The chemical problem at this site on translation initiation factor IF-3 from Katanobacteria is a mixed surface. Leucine, isoleucine and alanine lie among glutamate, lysine and arginine, across helices, strands and loops. A binder has to cover the nonpolar groups while leaving the charged ones either a partner or access to water.

The target sequence is: MIIHRRYNVNHFIKAPEVRLVGEGRNELISTGKALAEAQALGLDLVEVSSNTNPPVCKLIEYKKFLYQQKQKEQKGKVPSTEQKEFRIRPSIGSGDFQVRINRARQFLLKKNPVKITVQFVGREITHVDIGKQKIVEFTKSLADIGHPEGEPNFEPKNKAIWLIIKPN

The starting binder is a nanobody of 118 residues: QVQLQESGGGLVQAGGSLRLSCAGSGRTLSTYTMAWFRQAPGKEREFVSSIRADNGKIVYRDSVKGRFTIARDNAANAVYLQMNSLKPEDTAVYYCAAVRSVLGSFYWGQGTQVTVSS

Backbone model:
């Protein structure tokens, strides 16, 4: 099935006001002002949700937005293939740790997010602080090309701490 | 992440000039579309000027065209807004923004106050 236009864009947005969202923006704005801003910045006004009032919109190039949505759908179908997970023990040696950092760097340079997971086994769970230190060190080593998505998450069922690092 | 710091605001009489600076850190500004916005008390933030990353295209709001000049200085990792022939209507907090079109992300500075007296 060929879909020519999947989202309302620019002048196809009929609502008088929109909620502009995106990293760094979450505000209510008139549709006319939002469209003028899109044009001034060389972007499109894209309606990403029409089931809310006001509709939720982004300022983004439409082709790039479609590419992002295609990647999300493929990730949903094969969720582990585009986010590289690096699993380590809290006792990982410095050499092996650096190898993991170097590999993660390559994924972030290609604009792929990474997940760092510290897996605890047996008595290692009593050393949660060491695992947290490894996550902080991993994140700090990649800070020039990536940023953490929130705070580390603890999974008590799996005895793991993890964090996602997104590319800059 | 890119961090932005505006400076150069102040009090000036009508007809005077000010030069606003927006210094970038953390990332180079050369890959961002850079923009100036302003917000007067009790009013919505409004677009003032932009300079695109991909082709260098410059846009001004009509009311400042011919009076304001935006310039990018990649060596200094900064963007400037030269404001001439200032009017009381230009009184506002001026914000610098870096816009990354791929992610639809805006990064804002803290703002600098410009006050134009009659």

All structures and changes in binding described here are computed, and none has been measured. Residues are numbered sequentially along each chain, without an antibody numbering scheme. Each design is made from the parent sequence, meaning the best one so far, and is compared with it.

In the starting model, the binder gathers around the end of a target helix. Thr33 in CDR1 and Phe106 in CDR3 both rest against target Leu41. From CDR2, Ser50 hydrogen bonds to the backbone of target Ala40, Val59 lies against that same alanine, and Arg52 covers target Gly42.

With Ser105 to Pro in CDR3, predicted binding is weakened relative to the parent sequence. The serine has no steady contact with the target, and the variant cannot be placed with confidence, so contacts do not explain the loss. Proline restricts the backbone and removes an amide hydrogen, which may disturb the loop just ahead of binder Phe106.

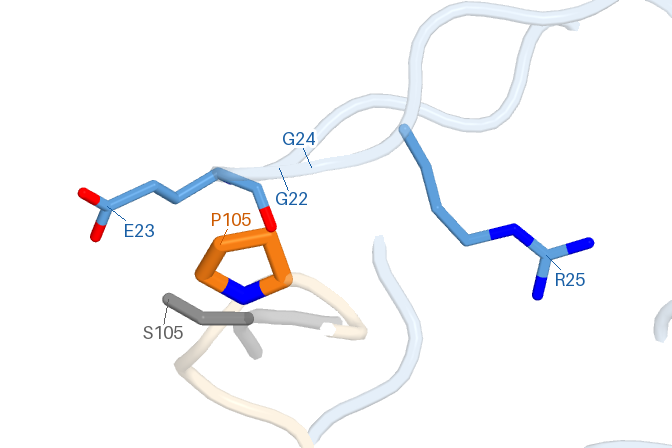
Ser105 to Pro is laid onto the parent's pose near target Gly22, Glu23, Gly24 and Arg25, with the old side chain gray, the new one orange and the target's residues blue. Dashes in these pictures mark polar contacts in a single prediction; the text counts only contacts that most of the models share.

The predicted consequence of Ser50 to Glu together with Phe106 to Met is weaker binding. In the parent, the serine bonds to the backbone of target Ala40 and the ring meets target Leu41, whereas the variant has no reliable pose. Glutamate may be too long to replace the hydroxyl, and flexible methionine may cover leucine less well, but the two effects cannot be separated.

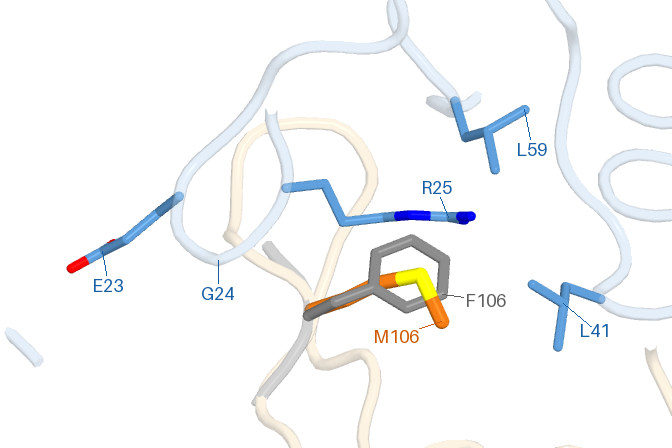
Phe106 to Met is overlaid on the parent's pose beside target Glu23, Gly24, Arg25, Leu41 and Leu59.

In the Arg52 to Tyr variant, the modelled interaction with the target is weakened. This CDR2 arginine lies over target Gly42, and with tyrosine there the binder's placement becomes uncertain. Glycine offers essentially bare backbone, which a flexible side chain may follow more easily than a rigid ring.

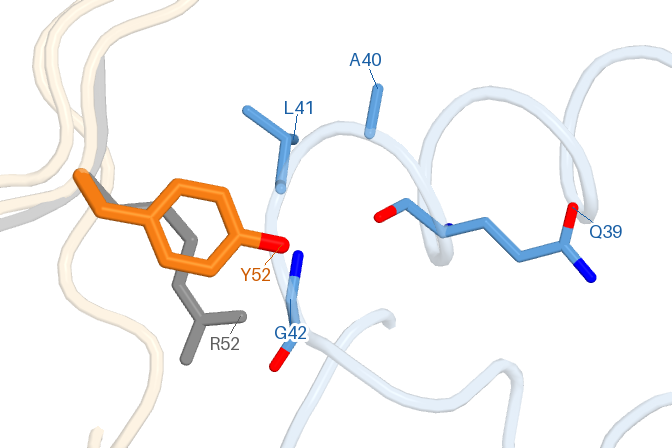
Arg52 to Tyr is shown on the parent's pose with target Gln39, Ala40, Leu41 and Gly42.

For Arg52 to Glu with Phe106 to Gln, the prediction is weaker binding than the parent sequence gives. The original residues touch target Gly42 and Leu41 respectively, and no dependable pose shows what their replacements do. One substitution reverses a charge and the other offers a polar amide to a leucine, so either could be responsible.

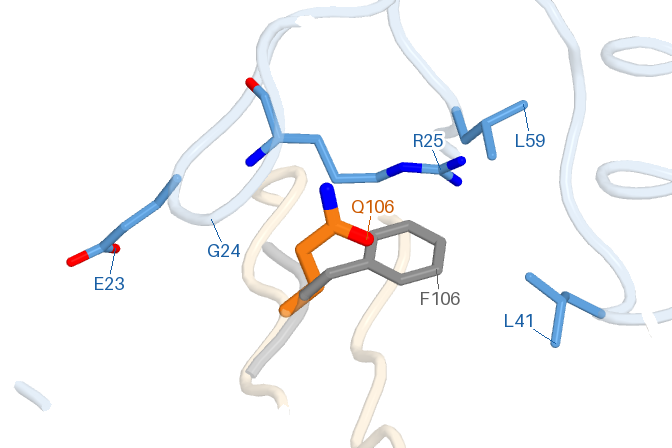
Phe106 to Gln is laid onto the parent's pose among target Glu23, Gly24, Arg25, Leu41 and Leu59.

The computed consequence of Arg27 to Gln in CDR1 is roughly preserved binding. Neither side chain holds a steady contact with the target, which suggests that this positive charge matters little to the interface. The substitution is not kept.

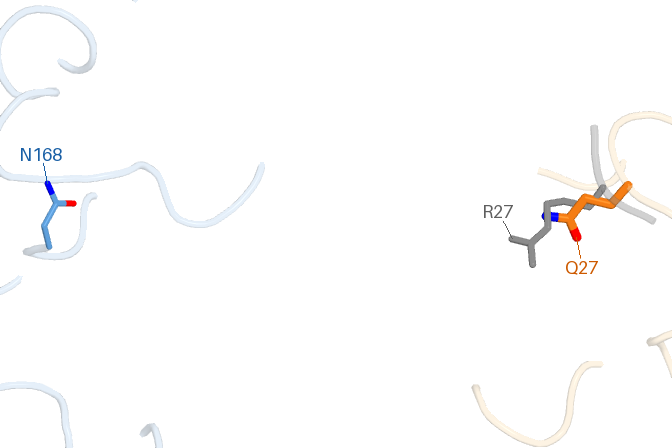
Arg27 to Gln is shown with target Asn168.

In the Thr33 to Asp variant, the interaction is predicted to weaken. Threonine sits against target Leu41, while the aspartate design finds no convincing pose. A likely reason is that a carboxylate is costly to strip of water and gains little from a hydrocarbon neighbour. The starting nanobody remains the parent sequence.

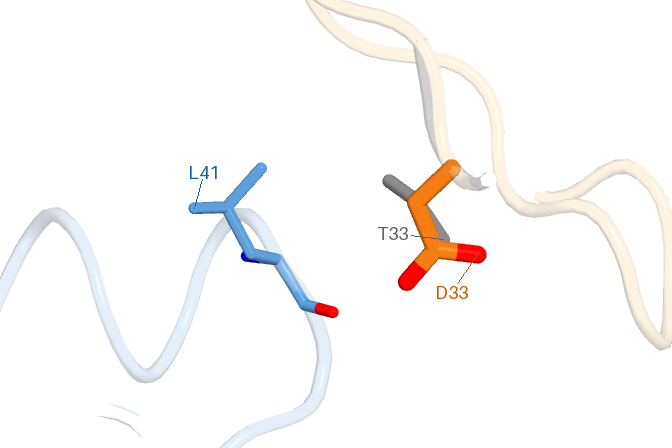
Thr33 to Asp is overlaid on the parent's pose next to target Leu41.

With Arg100 to Asp and Ser105 to Ala, both in CDR3, predicted binding is greatly improved relative to the parent sequence. Position 100 has no steady target contact before or after, but Ala105 now rests on target Glu23, where the serine had no lasting partner. In the framework, binder Arg45 gains a salt bridge with target Glu27 and a backbone hydrogen bond to target Lys33, although it also comes near the like charge of target Arg25.

Alanine may settle against the target more readily than a hydrated serine, and the charge reversal may alter the loop's shape or electrostatics. Neither substitution is tested alone, so the gain belongs to the pair, and both enter the parent sequence.

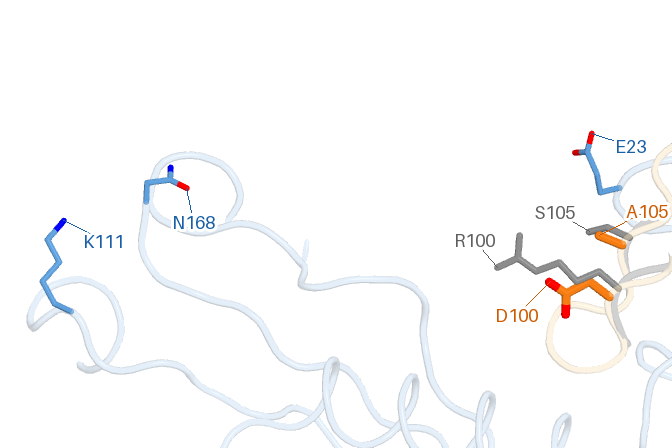
Ser105 to Ala and Arg100 to Asp are shown with target Glu23, Lys111 and Asn168.

The predicted consequence of Gly104 to Ile is much weaker binding. This CDR3 glycine only grazes target Glu23, Leu59 and Ile60, and the isoleucine variant cannot be positioned reliably. Despite the nonpolar neighbours, there may be no room for a branched side chain, or the loop may need backbone angles that glycine adopts most easily.

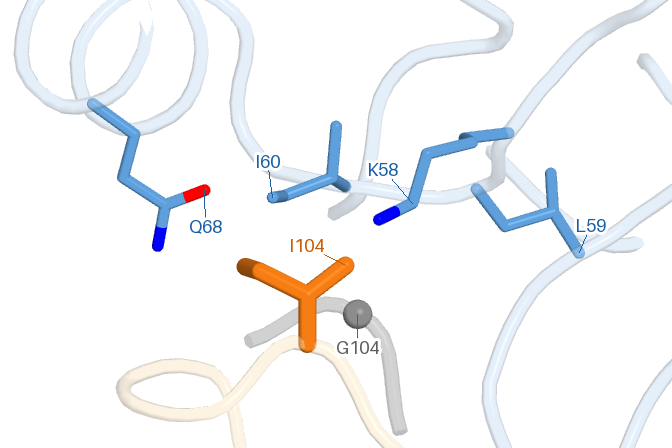
Gly104 to Ile is laid onto the parent's pose near target Lys58, Leu59, Ile60 and Gln68.

In the Phe106 to Leu variant, the modelled interaction is greatly weakened. In the current parent, the phenylalanine contacts target Gly24, Arg25, Leu41 and Leu59, and its backbone hydrogen bonds to that of target Glu23. Leucine keeps only the contact with Leu41, and binder Arg45 loses its links to target Glu27 and Lys33.

Binder Val99 now reaches target Leu43 and binder Trp108 bonds to the backbone of target Glu23, but these do not compensate. Hydrophobicity alone seems insufficient here: the broad ring probably spans the target's loop, helix and strand in a way that leucine cannot.

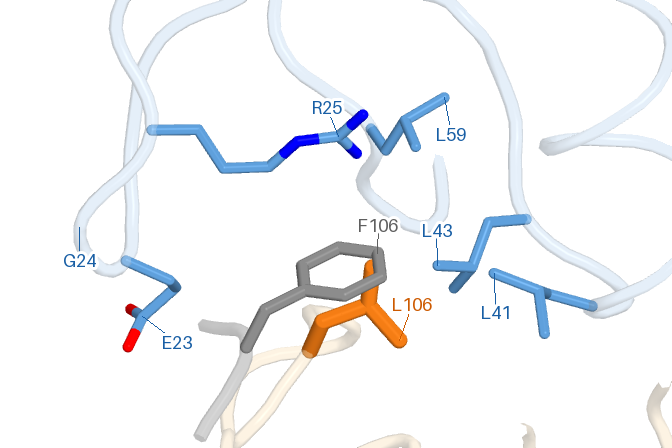
Phe106 to Leu is shown among target Glu23, Gly24, Arg25, Leu41, Leu43 and Leu59.

With Val102 to Ala in CDR3, predicted binding is improved relative to the parent sequence. Both residues lie against target Lys64 and use their backbone to hydrogen bond to target Gln68, so the local contacts do not account for the gain. Further along the loop, binder Phe106 adds a contact with target Leu43, which suggests that the smaller side chain lets CDR3 seat more closely. Ala102 is carried forward alongside Asp100 and Ala105.

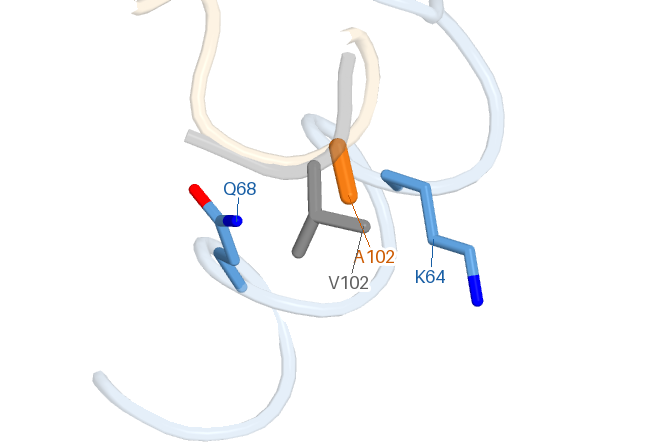
Val102 to Ala is shown beside target Lys64 and Gln68.

The expected consequence of Tyr107 to Phe in CDR3 is essentially preserved binding. Either ring rests on target Glu23, so the hydroxyl appears to contribute little. The parent sequence keeps its tyrosine.

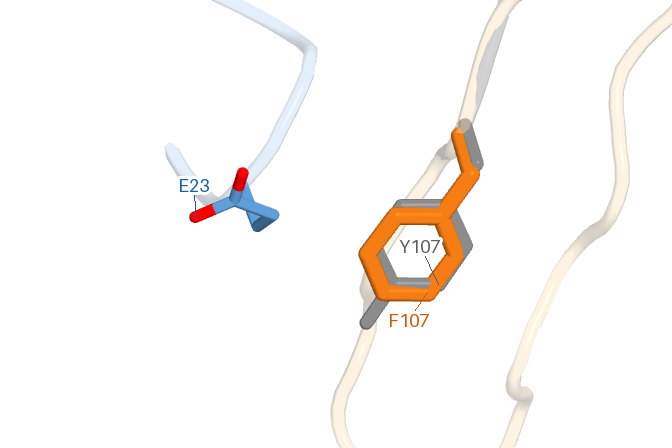
Tyr107 to Phe is shown next to target Glu23.

In the variant combining Ala35 to Ser and Tyr107 to Asn, the computed interaction is far weaker. Position 35 in CDR1 only brushes target Leu41 with either residue, while Asn107 gives up the contact with target Glu23. The binder also shifts. Its framework Phe37 moves from target Glu37 to Arg25, its Glu44 trades a salt bridge with target Lys33 for contacts with Asn26 and Glu27, and its Arg45 loses the backbone hydrogen bond to Lys33. Removing the ring is a plausible cause, though the serine may contribute.

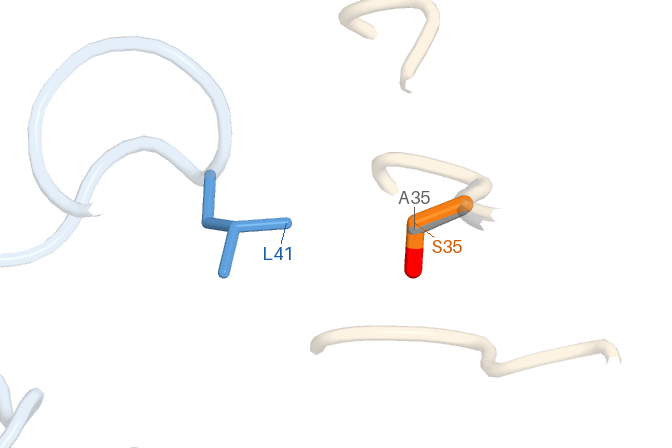
Ala35 to Ser is shown near target Leu41, with the parent binder laid onto the variant's pose.

For Gly104 to Leu with Tyr107 to His, predicted binding is greatly weakened relative to the parent sequence. Where glycine made only glancing contacts, leucine presses against target Ile60, Lys64 and Gln68, but histidine does not hold on to target Glu23. The pose shifts again, taking binder Phe37 off target Glu37 and breaking the bonds from binder Glu44 and Arg45 to target Lys33. The leucine may gain its contacts by displacing the binder, although its effect cannot be separated from that of the histidine.

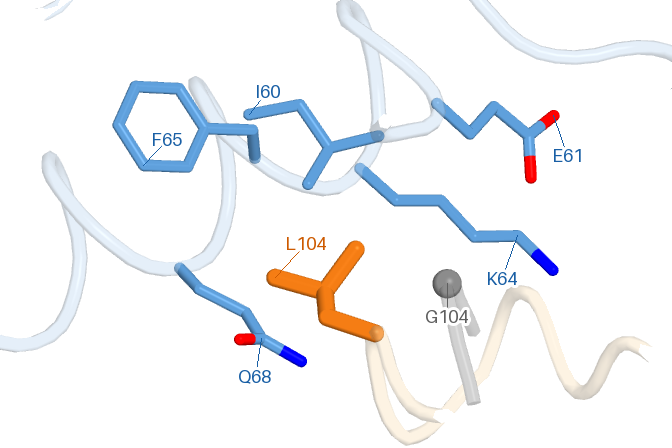
Gly104 to Leu is shown with target Ile60, Glu61, Lys64, Phe65 and Gln68, with the parent binder laid onto the variant's pose.

The modelled consequence of Leu103 to Ile with Tyr107 to Trp is weaker binding. Both isomers at CDR3 position 103 skim target Lys58, Ile60 and Gln68, tryptophan keeps the contact with target Glu23, and binder Ser101 gains packing against target Glu61. These contacts leave the decline unexplained. Branching nearer the backbone or the larger ring could each strain the loop.

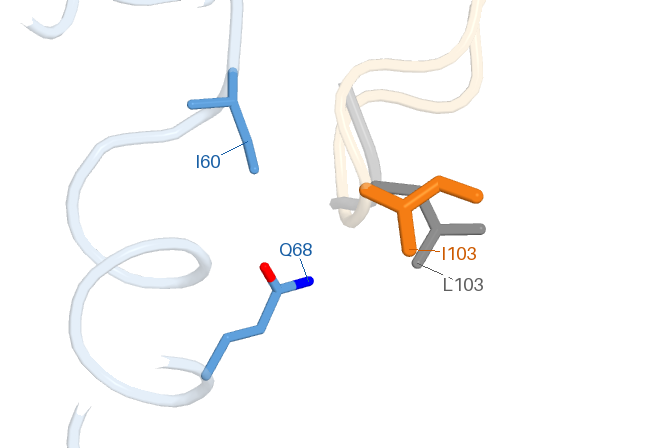
Leu103 to Ile is shown beside target Ile60 and Gln68.

In the variant with Gly104 to Ser and Phe106 to Ile, the interaction is predicted to be much weaker. Serine gains a firmer contact with target Ile60, but isoleucine engages only target Glu23, giving up the ring's contacts with Gly24, Arg25, Leu41, Leu43 and Leu59. Binder Val99 picks up Leu43, yet the framework's bonds to target Lys33 disappear, as does the backbone pairing of binder Ser101 with target Glu61. The result agrees with the earlier losses at each position without showing which substitution costs more.

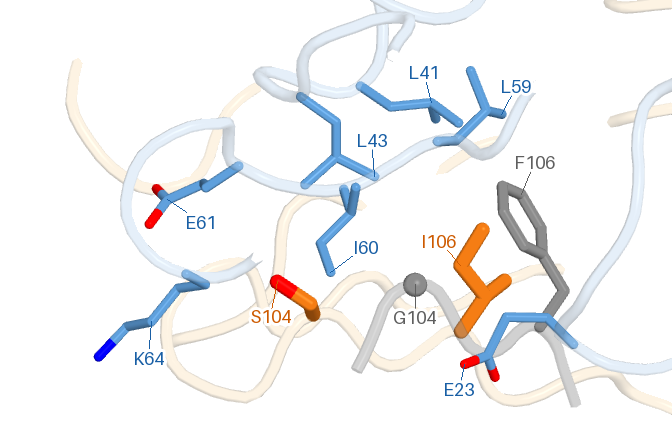
Phe106 to Ile and Gly104 to Ser are shown with target Glu23, Leu41, Leu43, Leu59, Ile60, Glu61 and Lys64.

The best design overall carries Arg100 to Asp, Val102 to Ala and Ser105 to Ala. It is predicted to bind far better than the starting nanobody, and its interface is modelled with confidence.

Its sequence is: QVQLQESGGGLVQAGGSLRLSCAGSGRTLSTYTMAWFRQAPGKEREFVSSIRADNGKIVYRDSVKGRFTIARDNAANAVYLQMNSLKPEDTAVYYCAAVDSALGAFYWGQGTQVTVSS

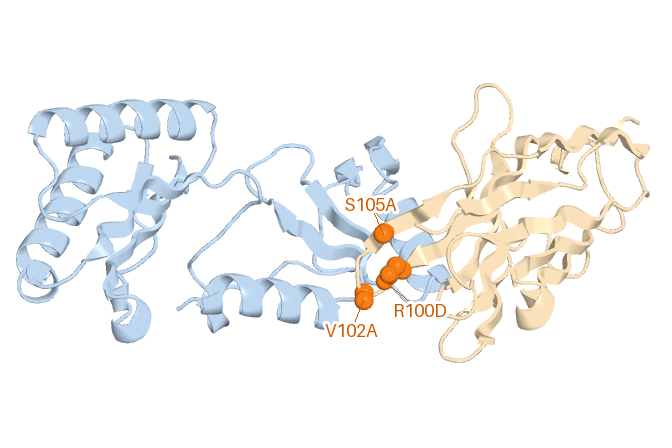
The whole final complex is shown with the target pale blue, the binder pale orange, and the side chains of binder Asp100, Ala102 and Ala105 as orange spheres.

Against this target, the predictions favor a CDR3 built around Phe106, which contacts target Leu41, Leu43, Leu59, Gly24 and Arg25 while pairing its backbone with Glu23. They favor small residues nearby: alanine at 102, glycine at 104, and alanine at 105 in combination with aspartate at 100. At binder position 107, tyrosine and phenylalanine serve about equally against target Glu23. Hydrogen bonds to the target's backbone flank this stretch, from binder Ser101 to Glu61 and from binder Trp108 to Gly24.

Outside CDR3, the models favor keeping binder Thr33, along with the small hydroxyl of Ser50 and the long side chain of Arg52 at target Ala40 and Gly42. Binder Phe47 and Val59 also cover Ala40, Phe37 meets target Glu37, and Glu44 and Arg45 hold target Lys33, though none of these supporting positions is tested by substitution.

The predictions disfavor proline at binder position 105, aspartate at 33, tyrosine at 52, bulk at 104 and loss of the ring at 106. They also counsel against judging a substitution by the contacts it adds, since several designs gain a contact locally while losing the framework's hold on target Lys33, and each of those is predicted to bind far more weakly.